Biochemist: The target is a gamma-glutamylcyclotransferase from Sphingomonadales, or possibly one domain of it: MTDTLLFACGTLTLEKVHVALFGRVLDYEEDALPGYTARTVLLEDQEILSTTGSATHLSMVPSDAPGAAVQGRVMHLTEAELTRMDPHQSEHHRRTRVTLASGREAWAYLGG

The starting nanobody, numbered sequentially along its chain, is: EVQLVESGGGLVQAGGSLRLSCVASGIILSRIATAWYRQPPGNERDWVATIVNKYTRYADSVKGRFTVSRDNAKNTLYLQMNSLEPEDTATYYCWDDQRDIWGQGTLVTVSS

This is the structural model for those sequences.
């Protein structure tokens, strides 16, 4: 089985969201994404909203500050699971390859 | 209210060492990226070091001489400065990336 890596912060790291979307809790490690800053945004996805009870979410946006980074989790999932997550992202977020502070390559949903 | 309070600055001879502290209230440092910046007299603020979970990054000018660390129990960020040079003279600030909040600064003067 090929492990796909997804870096996220905020609600996408919650176990109850994983269970709601995939029927399982994803394995993860702590990591960080340099060059970005987390910002609070309004979440419109109904499945995540009904699961968490929260209409707010953290979006990772680029930052010119050389010290900027986002603390988050790199999660292990399948390509099929990653494809299932795409519809829950807003149109303002794109799935992008990033290099994490650990040196690992991962997918991330980035704003801006 | 979020506050960052730096301390530990002072006058030190070239070649000496100094340890700066930044005590945080209203936020939990272990959950965010935090950084040290410095502002030399008459100049702009320069990035010095960032810590995010277990990962650290340093500006080239201080690499090998300065160490950033965090004591999670005390909610305190540290900057250990060794082999100080007159060019390290500056006001040192800690910074909360996510909220863009700065401390009031602590002055370090390195005499030759």
């Amino acid at each position: 089985m090929t492990d796909t890596l997804l870096f996220a912060c905020g609600t996408l790291t919650l176990e109850k969201v994983h269970v709601a979307l995939f029927g399982r809790v994803l394995d993860y490690e702590e990591d960080a994404l340099p060059g970005y800053t987390a910002r609070t945004v309004l979440l419109e996805d109904q499945e995540i909203l009904s699961t968490t009870g929260s209409a707010t979410h953290l979006s990772m946006v680029p930052s010119d500050a050389p010290g900027a980074a986002v603390q988050g989790r790199v999660m292990h999932l399948t390509e099929a699971e990653l494809t299932r997550m795409d519809p829950h992202q807003s149109e303002h977020h794109r799935r992008t390859r990033v290099t994490l502070a650990s040196g690992r390559e991962a997918w991330a949903y980035l704003g801006g | 209210e979020v506050q960052l309070v730096e301390s530990g600055g002072g006058l030190v001879q070239a070649g000496g060492s100094l340890r700066l502290s930044c005590v945080a209230s209203g936020i939990i440092l272990s959950r965010i990226a935090t950084a040290w910046y410095r502002q030399p007299p008459g100049n702009e603020r320069d990035w010095v070091a960032t810590i995010v979970n277990k990962y650290t990054r340093y500006a080239d000018s201080v690499k090998g001489r300065f160490t950033v660390s965090r004591d999670n129990a005390k909610n305190t960020l540290y900057l250990q400065m060794n082999s100080l040079e007159p060019e390290d003279t500056a006001t040192y600030y800690c910074w909360d990336d996510q909220r863009d909040i700065w401390g009031q600064g602590t002055l370090v003067t390195v005499s030759s």

Structural biologist: All structures and binding effects here are computed predictions, and none is measured.

Biochemist: Trial 1 mutates the binder with Ala33Asn in CDR1 and Val52Ile in CDR2. What happens?

Structural biologist: The pair is expected to reduce affinity sharply. In the starting design, our baseline, both residues rest against target Ala69, and Val52 also meets target Ala32 and Gln71. The variant has no reliable placement, perhaps because this patch leaves little room for larger side chains.

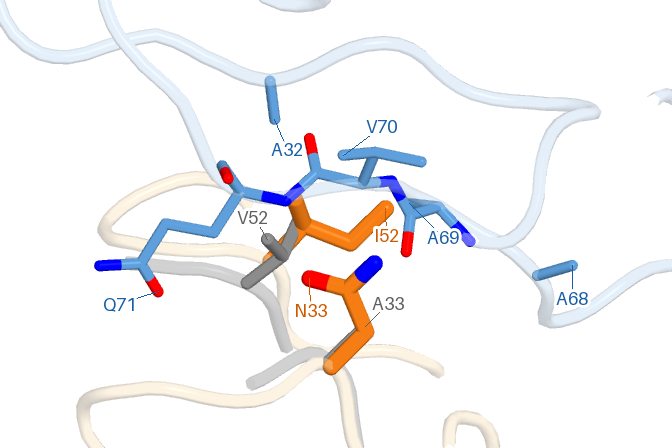
Val52Ile and Ala33Asn overlaid on the baseline pose near target Ala32, Ala69 and Gln71, with old side chains gray, new ones orange and target residues blue. Throughout, dashed lines are the polar contacts of just the one model drawn; some don't hold up in repeat predictions, and the text doesn't count them.

Biochemist: What about Arg31Thr, Val52Thr, Asn53Thr and Tyr55His in trial 2?

Structural biologist: They score far below the baseline, with no dependable pose. Arg31 only grazes target Gln71, but Asn53 hydrogen-bonds to that residue and to the target's Asp31 backbone, while Tyr55 lies against target Asp31, Ala101 and Ser102. Shrinking both while making position 52 polar may undermine CDR2.

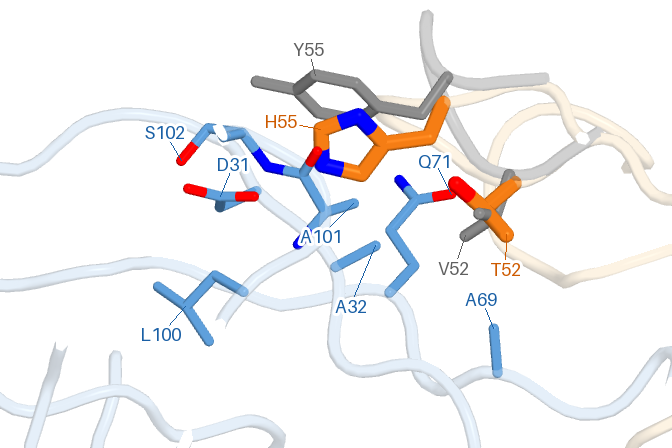
Tyr55His and Val52Thr overlaid on the baseline pose near target Asp31, Ala32 and Ala101.

Biochemist: Trial 3 pairs Thr50Leu in CDR2 with Asp97Met in CDR3.

Structural biologist: The modelled interface deteriorates badly, leaving the complex uncertain. Thr50 hydrogen-bonds to the target's Gly67 backbone, and Asp97 to target Thr37 and the Ala69 backbone. Neither hydrophobic replacement is suited to keeping those bonds.

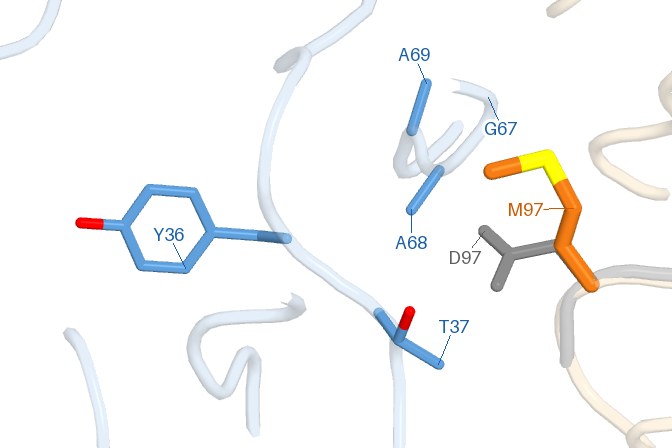
Asp97Met overlaid on the baseline pose near target Thr37, Ala68 and Ala69.

Biochemist: How do Ala33Lys and Val52Glu fare in trial 4?

Structural biologist: They are computed to be highly unfavorable. No credible pose emerges, plausibly because burying long, charged side chains against target Ala69 costs both space and hydration.

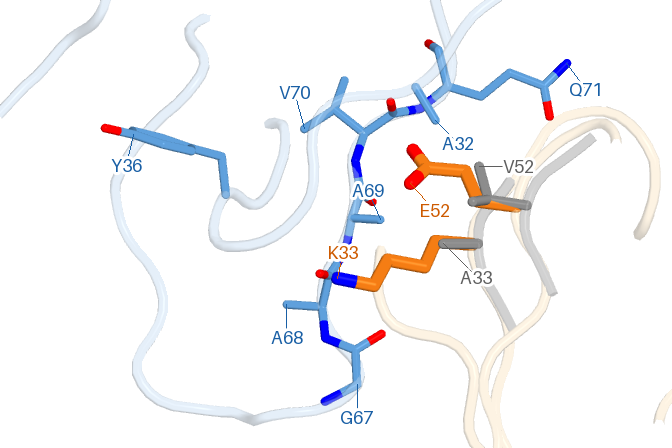
Val52Glu and Ala33Lys overlaid on the baseline pose near target Ala32, Ala69 and Gln71.

Biochemist: And Tyr55His with Gln98Val, in CDR3, for trial 5?

Structural biologist: This is predicted to diminish binding greatly, and the placement becomes unreliable. Histidine offers target Ala101 a smaller, more polar ring. Gln98 bonds to target Arg39 through its own backbone, which valine could also do, though branching might alter the loop.

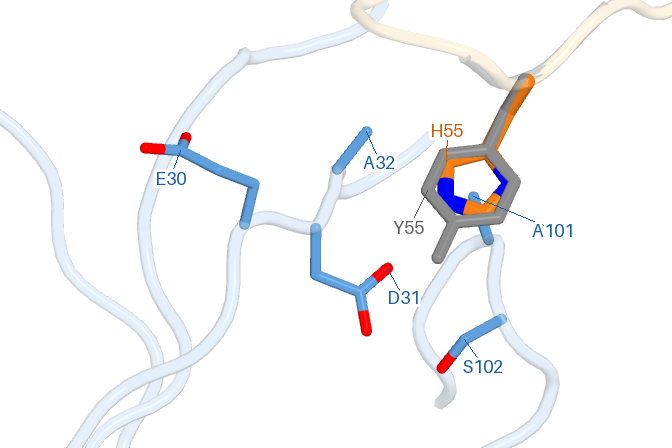
Tyr55His overlaid on the baseline pose near target Asp31, Ala101 and Ser102.

Biochemist: Trial 6 brings Asn53Phe and Tyr55Phe.

Structural biologist: It scores about level with the baseline, which stays. Phe53 loses the bond to target Asp31, keeps its backbone bond to Gln71 and adds contact with Glu30. Phe55 touches the same residues as tyrosine, suggesting that the hydroxyl is dispensable.

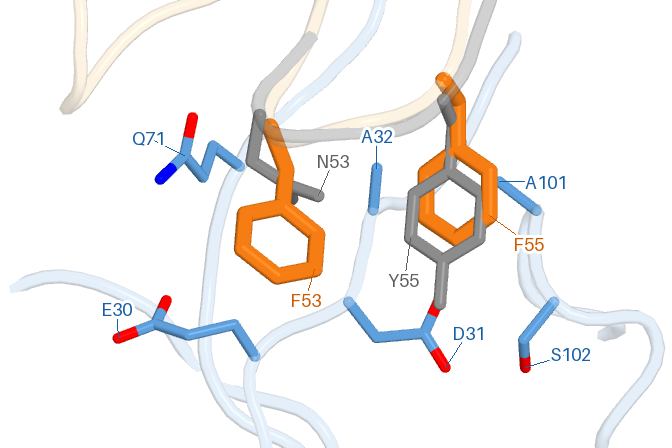
Tyr55Phe and Asn53Phe beside target Glu30, Asp31, Gln71 and Ala101.

Biochemist: What do Ser30Gly, in CDR1, and Thr50Lys do in trial 7?

Structural biologist: They are expected to reduce affinity heavily, and the binder finds no settled position. Ser30 bonds through its backbone to target Gln71, and glycine might loosen that stretch. Lysine may be too long for threonine's place against target Gly67.

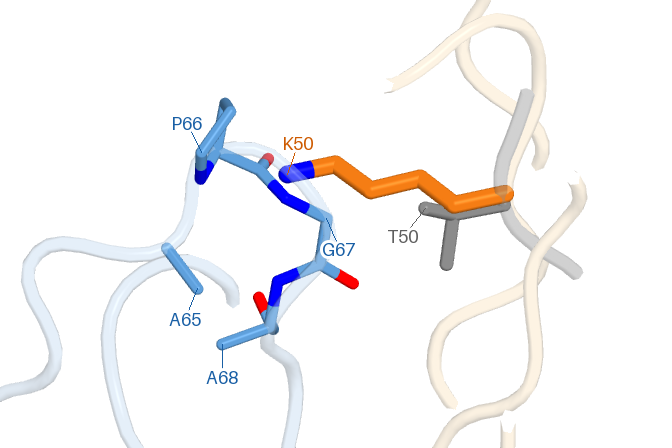
Thr50Lys overlaid on the baseline pose near target Pro66 and Gly67.

Biochemist: Trial 8 combines Arg31Tyr, Ala33Met, Asn53Asp and Arg57Leu.

Structural biologist: The set is computed to be very unfavorable, without a trustworthy pose. Leucine cannot make Arg57's hydrogen bond to the target's Pro66 backbone, Asp53 would put negative charge near target Glu30 and Asp31, and Met33 may crowd target Ala69. Any of these could contribute.

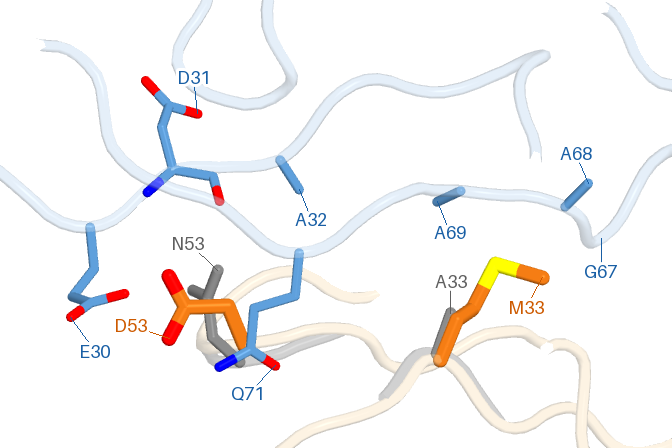
Asn53Asp and Ala33Met overlaid on the baseline pose near target Glu30, Asp31 and Ala69.

Biochemist: What of Ile32Pro, Asn53Thr, Tyr55Trp and Asp97Glu in trial 9?

Structural biologist: The modelled interface deteriorates severely, and its geometry is doubtful. Ile32 only brushes target Gln71, but proline could distort CDR1. Meanwhile, Trp55 needs more room, and Thr53 and Glu97 change the reach of hydrogen-bonding side chains.

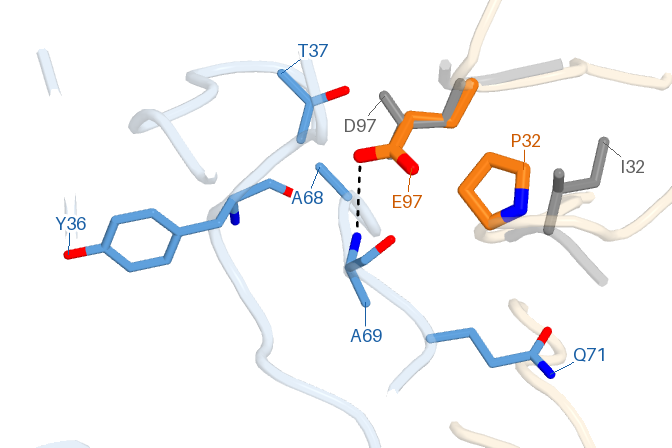
Asp97Glu and Ile32Pro beside target Thr37, Ala69 and Gln71.

Biochemist: Trial 10 has Ile32Leu, Val52Thr, Asn53Thr and Tyr55Phe.

Structural biologist: It scores far below the baseline and cannot be placed reliably. Phe55 is tolerated in trial 6, so suspicion falls elsewhere, particularly on the threonines shared with trial 2. Thr52 would bring a hydroxyl against target Ala32 and Ala69.

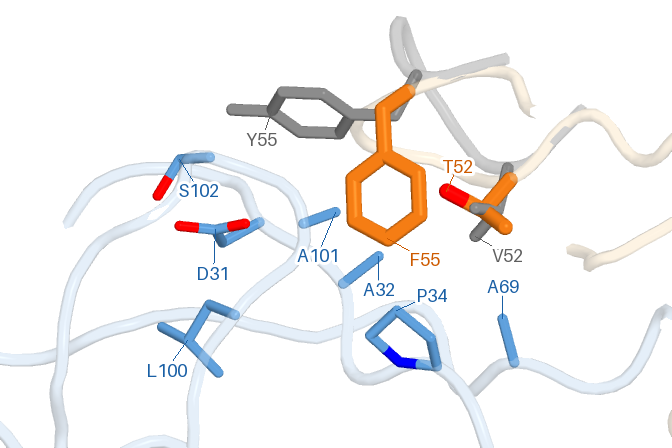
Tyr55Phe and Val52Thr overlaid on the baseline pose near target Asp31, Ala32 and Ala69.

Biochemist: And Arg31Ser, Ile32Leu, Trp95Tyr and Asp97Gly in trial 11?

Structural biologist: Together they are predicted to diminish binding steeply, with no convincing complex. In CDR3, Trp95 covers target Ala65, Gly67 and Ala68, and Asp97 also touches Ala68. Shrinking one while removing the other's side chain may leave that target loop unsupported.

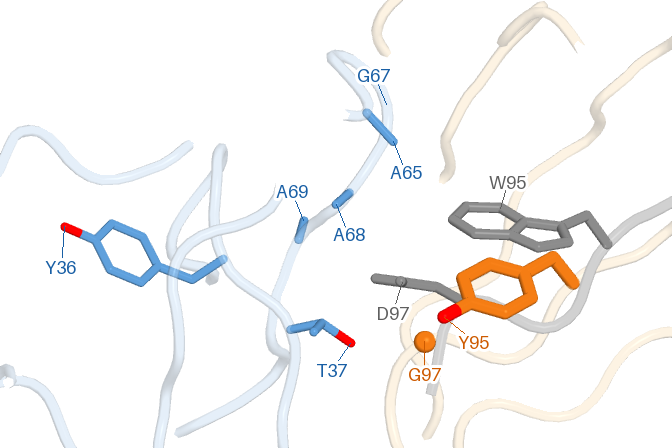
Asp97Gly and Trp95Tyr beside target Thr37, Ala65, Gly67 and Ala68.

Biochemist: Trial 12 makes Ser30Glu, Ala33Ser, Tyr55Thr and Asp97Asn.

Structural biologist: These are computed to be strongly unfavorable, and the pose is uncertain. Asparagine could preserve aspartate's hydrogen bonds, so losing the ring against target Ala101 and Ser102 seems a likelier cause, though the CDR1 mutations may matter too.

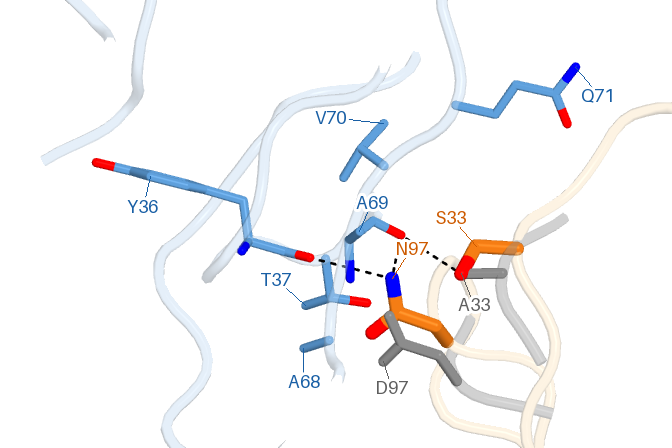
Asp97Asn and Ala33Ser beside target Thr37, Ala68 and Ala69.

Biochemist: How about Ser30Trp with Asp97Glu in trial 13?

Structural biologist: Expect a large reduction in affinity, as the model yields no secure placement. Tryptophan adds bulk near target Gln71, and glutamate may overshoot aspartate's partners, target Thr37 and Ala69. Their effects cannot be separated.

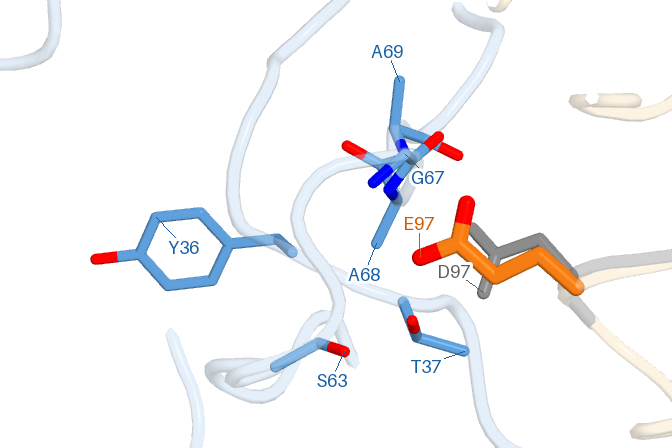
Asp97Glu overlaid on the baseline pose near target Thr37, Ala68 and Ala69.

Biochemist: Trial 14 pairs Tyr55Phe with Asp97Tyr.

Structural biologist: The modelled interface improves, and this becomes the baseline. Tyr97 gives up aspartate's hydrogen bonds, instead lying along target Ala65, Gly67 and Ala68 and bonding to the Pro66 backbone. Such small residues leave a surface that probably suits a flat ring. Phe55 adds target Ala32, and Gln98 meets target Ala38. The gain comes despite binder Tyr37 and Thr50 losing their bonds to target Gly67, and binder Ala33 easing off target Ala69.

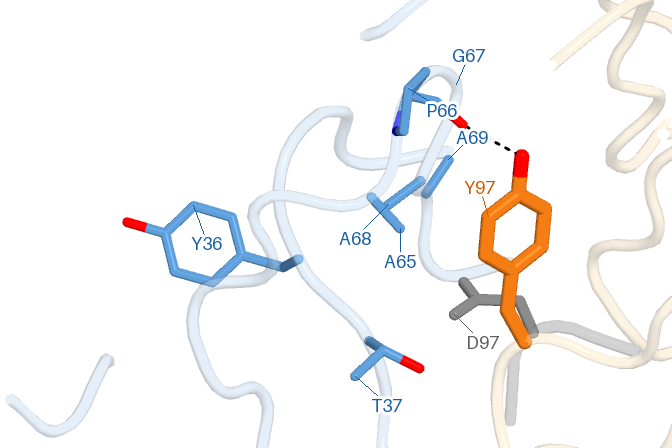
Asp97Tyr beside target Ala65, Pro66, Gly67 and Ala68.

Biochemist: From there, what do Asn53Glu and Phe55Leu do in trial 15?

Structural biologist: They are predicted to diminish binding drastically, leaving no dependable pose. Asn53 now simply rests against target Gln71, and glutamate there could be repelled by target Glu30 and Asp31. Leucine is hydrophobic but lacks the flat face that Phe55 offers target Ala32 and Ala101.

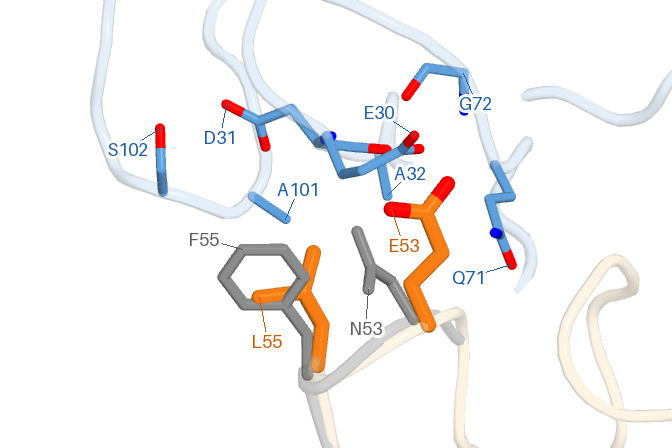
Phe55Leu and Asn53Glu overlaid on the baseline pose near target Glu30, Asp31 and Ala101.

Biochemist: Trial 16 introduces Arg31Lys, Ile32Val, Asn53Gly and Arg57Phe.

Structural biologist: It scores above the baseline, and all four mutations carry forward. Positions 31 and 32 still only skim target Gln71, as Gly53 now does. Position 57, already marginal, remains so near target Gly67. Thr50 regains its bond to the Gly67 backbone, which hints at better seating, but the mutated residues' own contacts do not explain the gain.

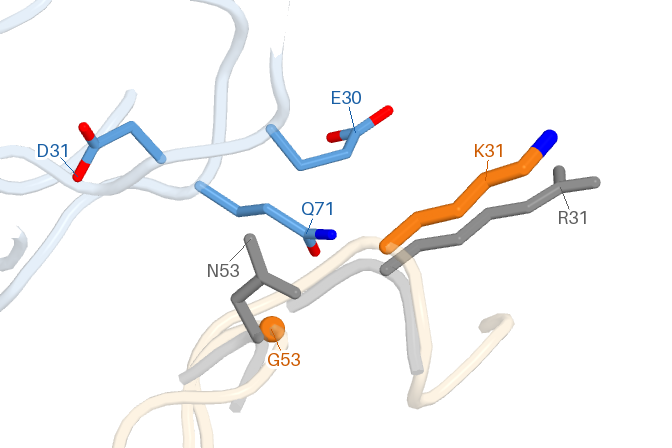
Asn53Gly and Arg31Lys beside target Glu30, Asp31 and Gln71.

Biochemist: What follows from Phe55Tyr and Tyr97Asn in trial 17?

Structural biologist: The pair is expected to reduce affinity, so the baseline stands. Asn97 recreates the original bonds to target Thr37 and Ala69 but abandons Ala65, Pro66 and Gly67. Tyr55 loses target Ala32, while binder Ala33 regains target Ala69. This nearly reverses trial 14, suggesting that broad aromatic coverage is worth more than those polar bonds.

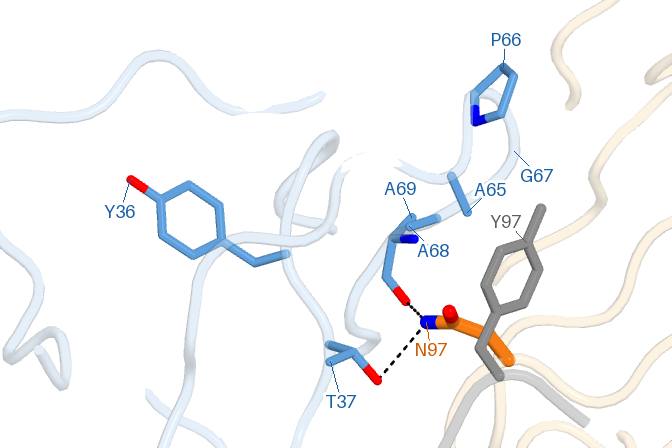
Tyr97Asn beside target Thr37, Gly67, Ala68 and Ala69.

Biochemist: Trial 18 applies Ala33Trp and Tyr97Arg.

Structural biologist: The result is computed to be very unfavorable, with no reliable complex. Although Ala33 hardly contacts target Ala69 now, the gap may be too small for tryptophan. Arginine puts a flexible, charged chain where the ring covers target Thr37 and the uncharged Ala65 to Ala68 loop.

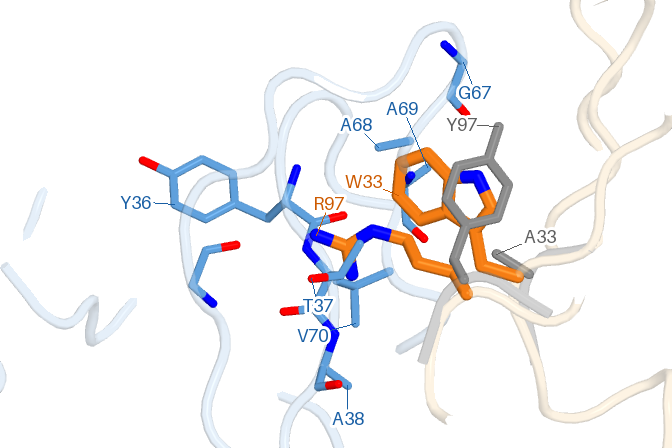
Tyr97Arg and Ala33Trp overlaid on the baseline pose near target Thr37, Ala68 and Ala69.

Biochemist: And Lys31Thr with Trp95Tyr in trial 19?

Structural biologist: This is predicted to boost binding, and both mutations are kept. Thr31, like lysine, only grazes target Gln71. Trp95 touches just target Ala65 by now, and Tyr95 makes no consistent contact. Binder Val32 gains a backbone hydrogen bond to Gln71, so the benefit may be indirect. Both mutations also occur in earlier, poorly scoring sets, so context appears to matter.

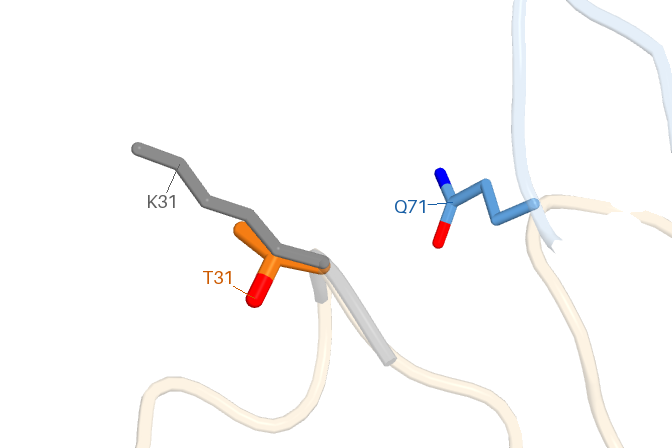
Lys31Thr beside target Gln71.

Biochemist: Which design is best overall?

Structural biologist: The one from trial 19, which scores far above the start and has a confidently predicted interface. It carries Arg31Thr, Ile32Val, Asn53Gly, Tyr55Phe, Arg57Phe, Trp95Tyr and Asp97Tyr: EVQLVESGGGLVQAGGSLRLSCVASGIILSTVATAWYRQPPGNERDWVATIVGKFTFYADSVKGRFTVSRDNAKNTLYLQMNSLEPEDTATYYCYDYQRDIWGQGTLVTVSS

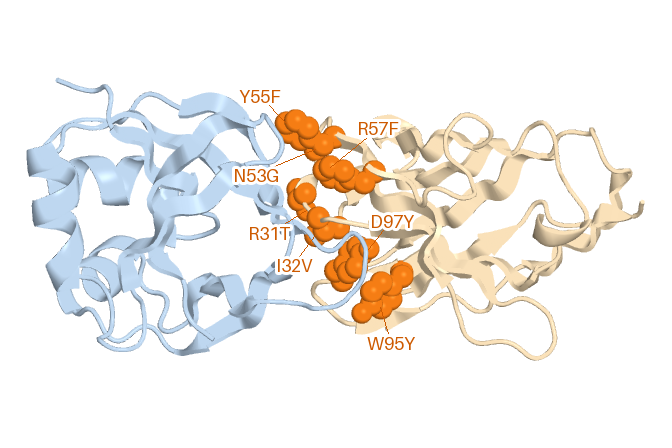
The whole final complex, with the target pale blue, the binder pale orange and side chains that differ from the start as orange spheres.

Biochemist: What does this target want from a binder?

Structural biologist: The predictions favor close coverage of its small residues and hydrogen bonds to its exposed backbone. Tyrosine at binder position 97 spans target Thr37, Ala65, Gly67 and Ala68 and bonds to the Pro66 and Gly67 backbone. Framework Trp47 and the short, polar Thr50 hold the same loop, while Gln98 meets target Ala38.

In CDR2, they favor a compact, nonpolar valine at 52 against target Ala32, Ala69 and Gln71, and a phenyl ring at 55 against target Asp31, Ala32, Ala101 and Ser102. The binder's Ser30 and Val32 engage target Gln71 through their backbones, while positions 31, 53, 57 and 95 end up contributing little direct contact.

Since the mutations always come in groups, the cautions are inferences. The predictions argue against replacing Ser30, adding bulk or polarity at 33 or 52, lengthening 50, placing an acid at 53, or giving up the six-membered rings at 55 and 97.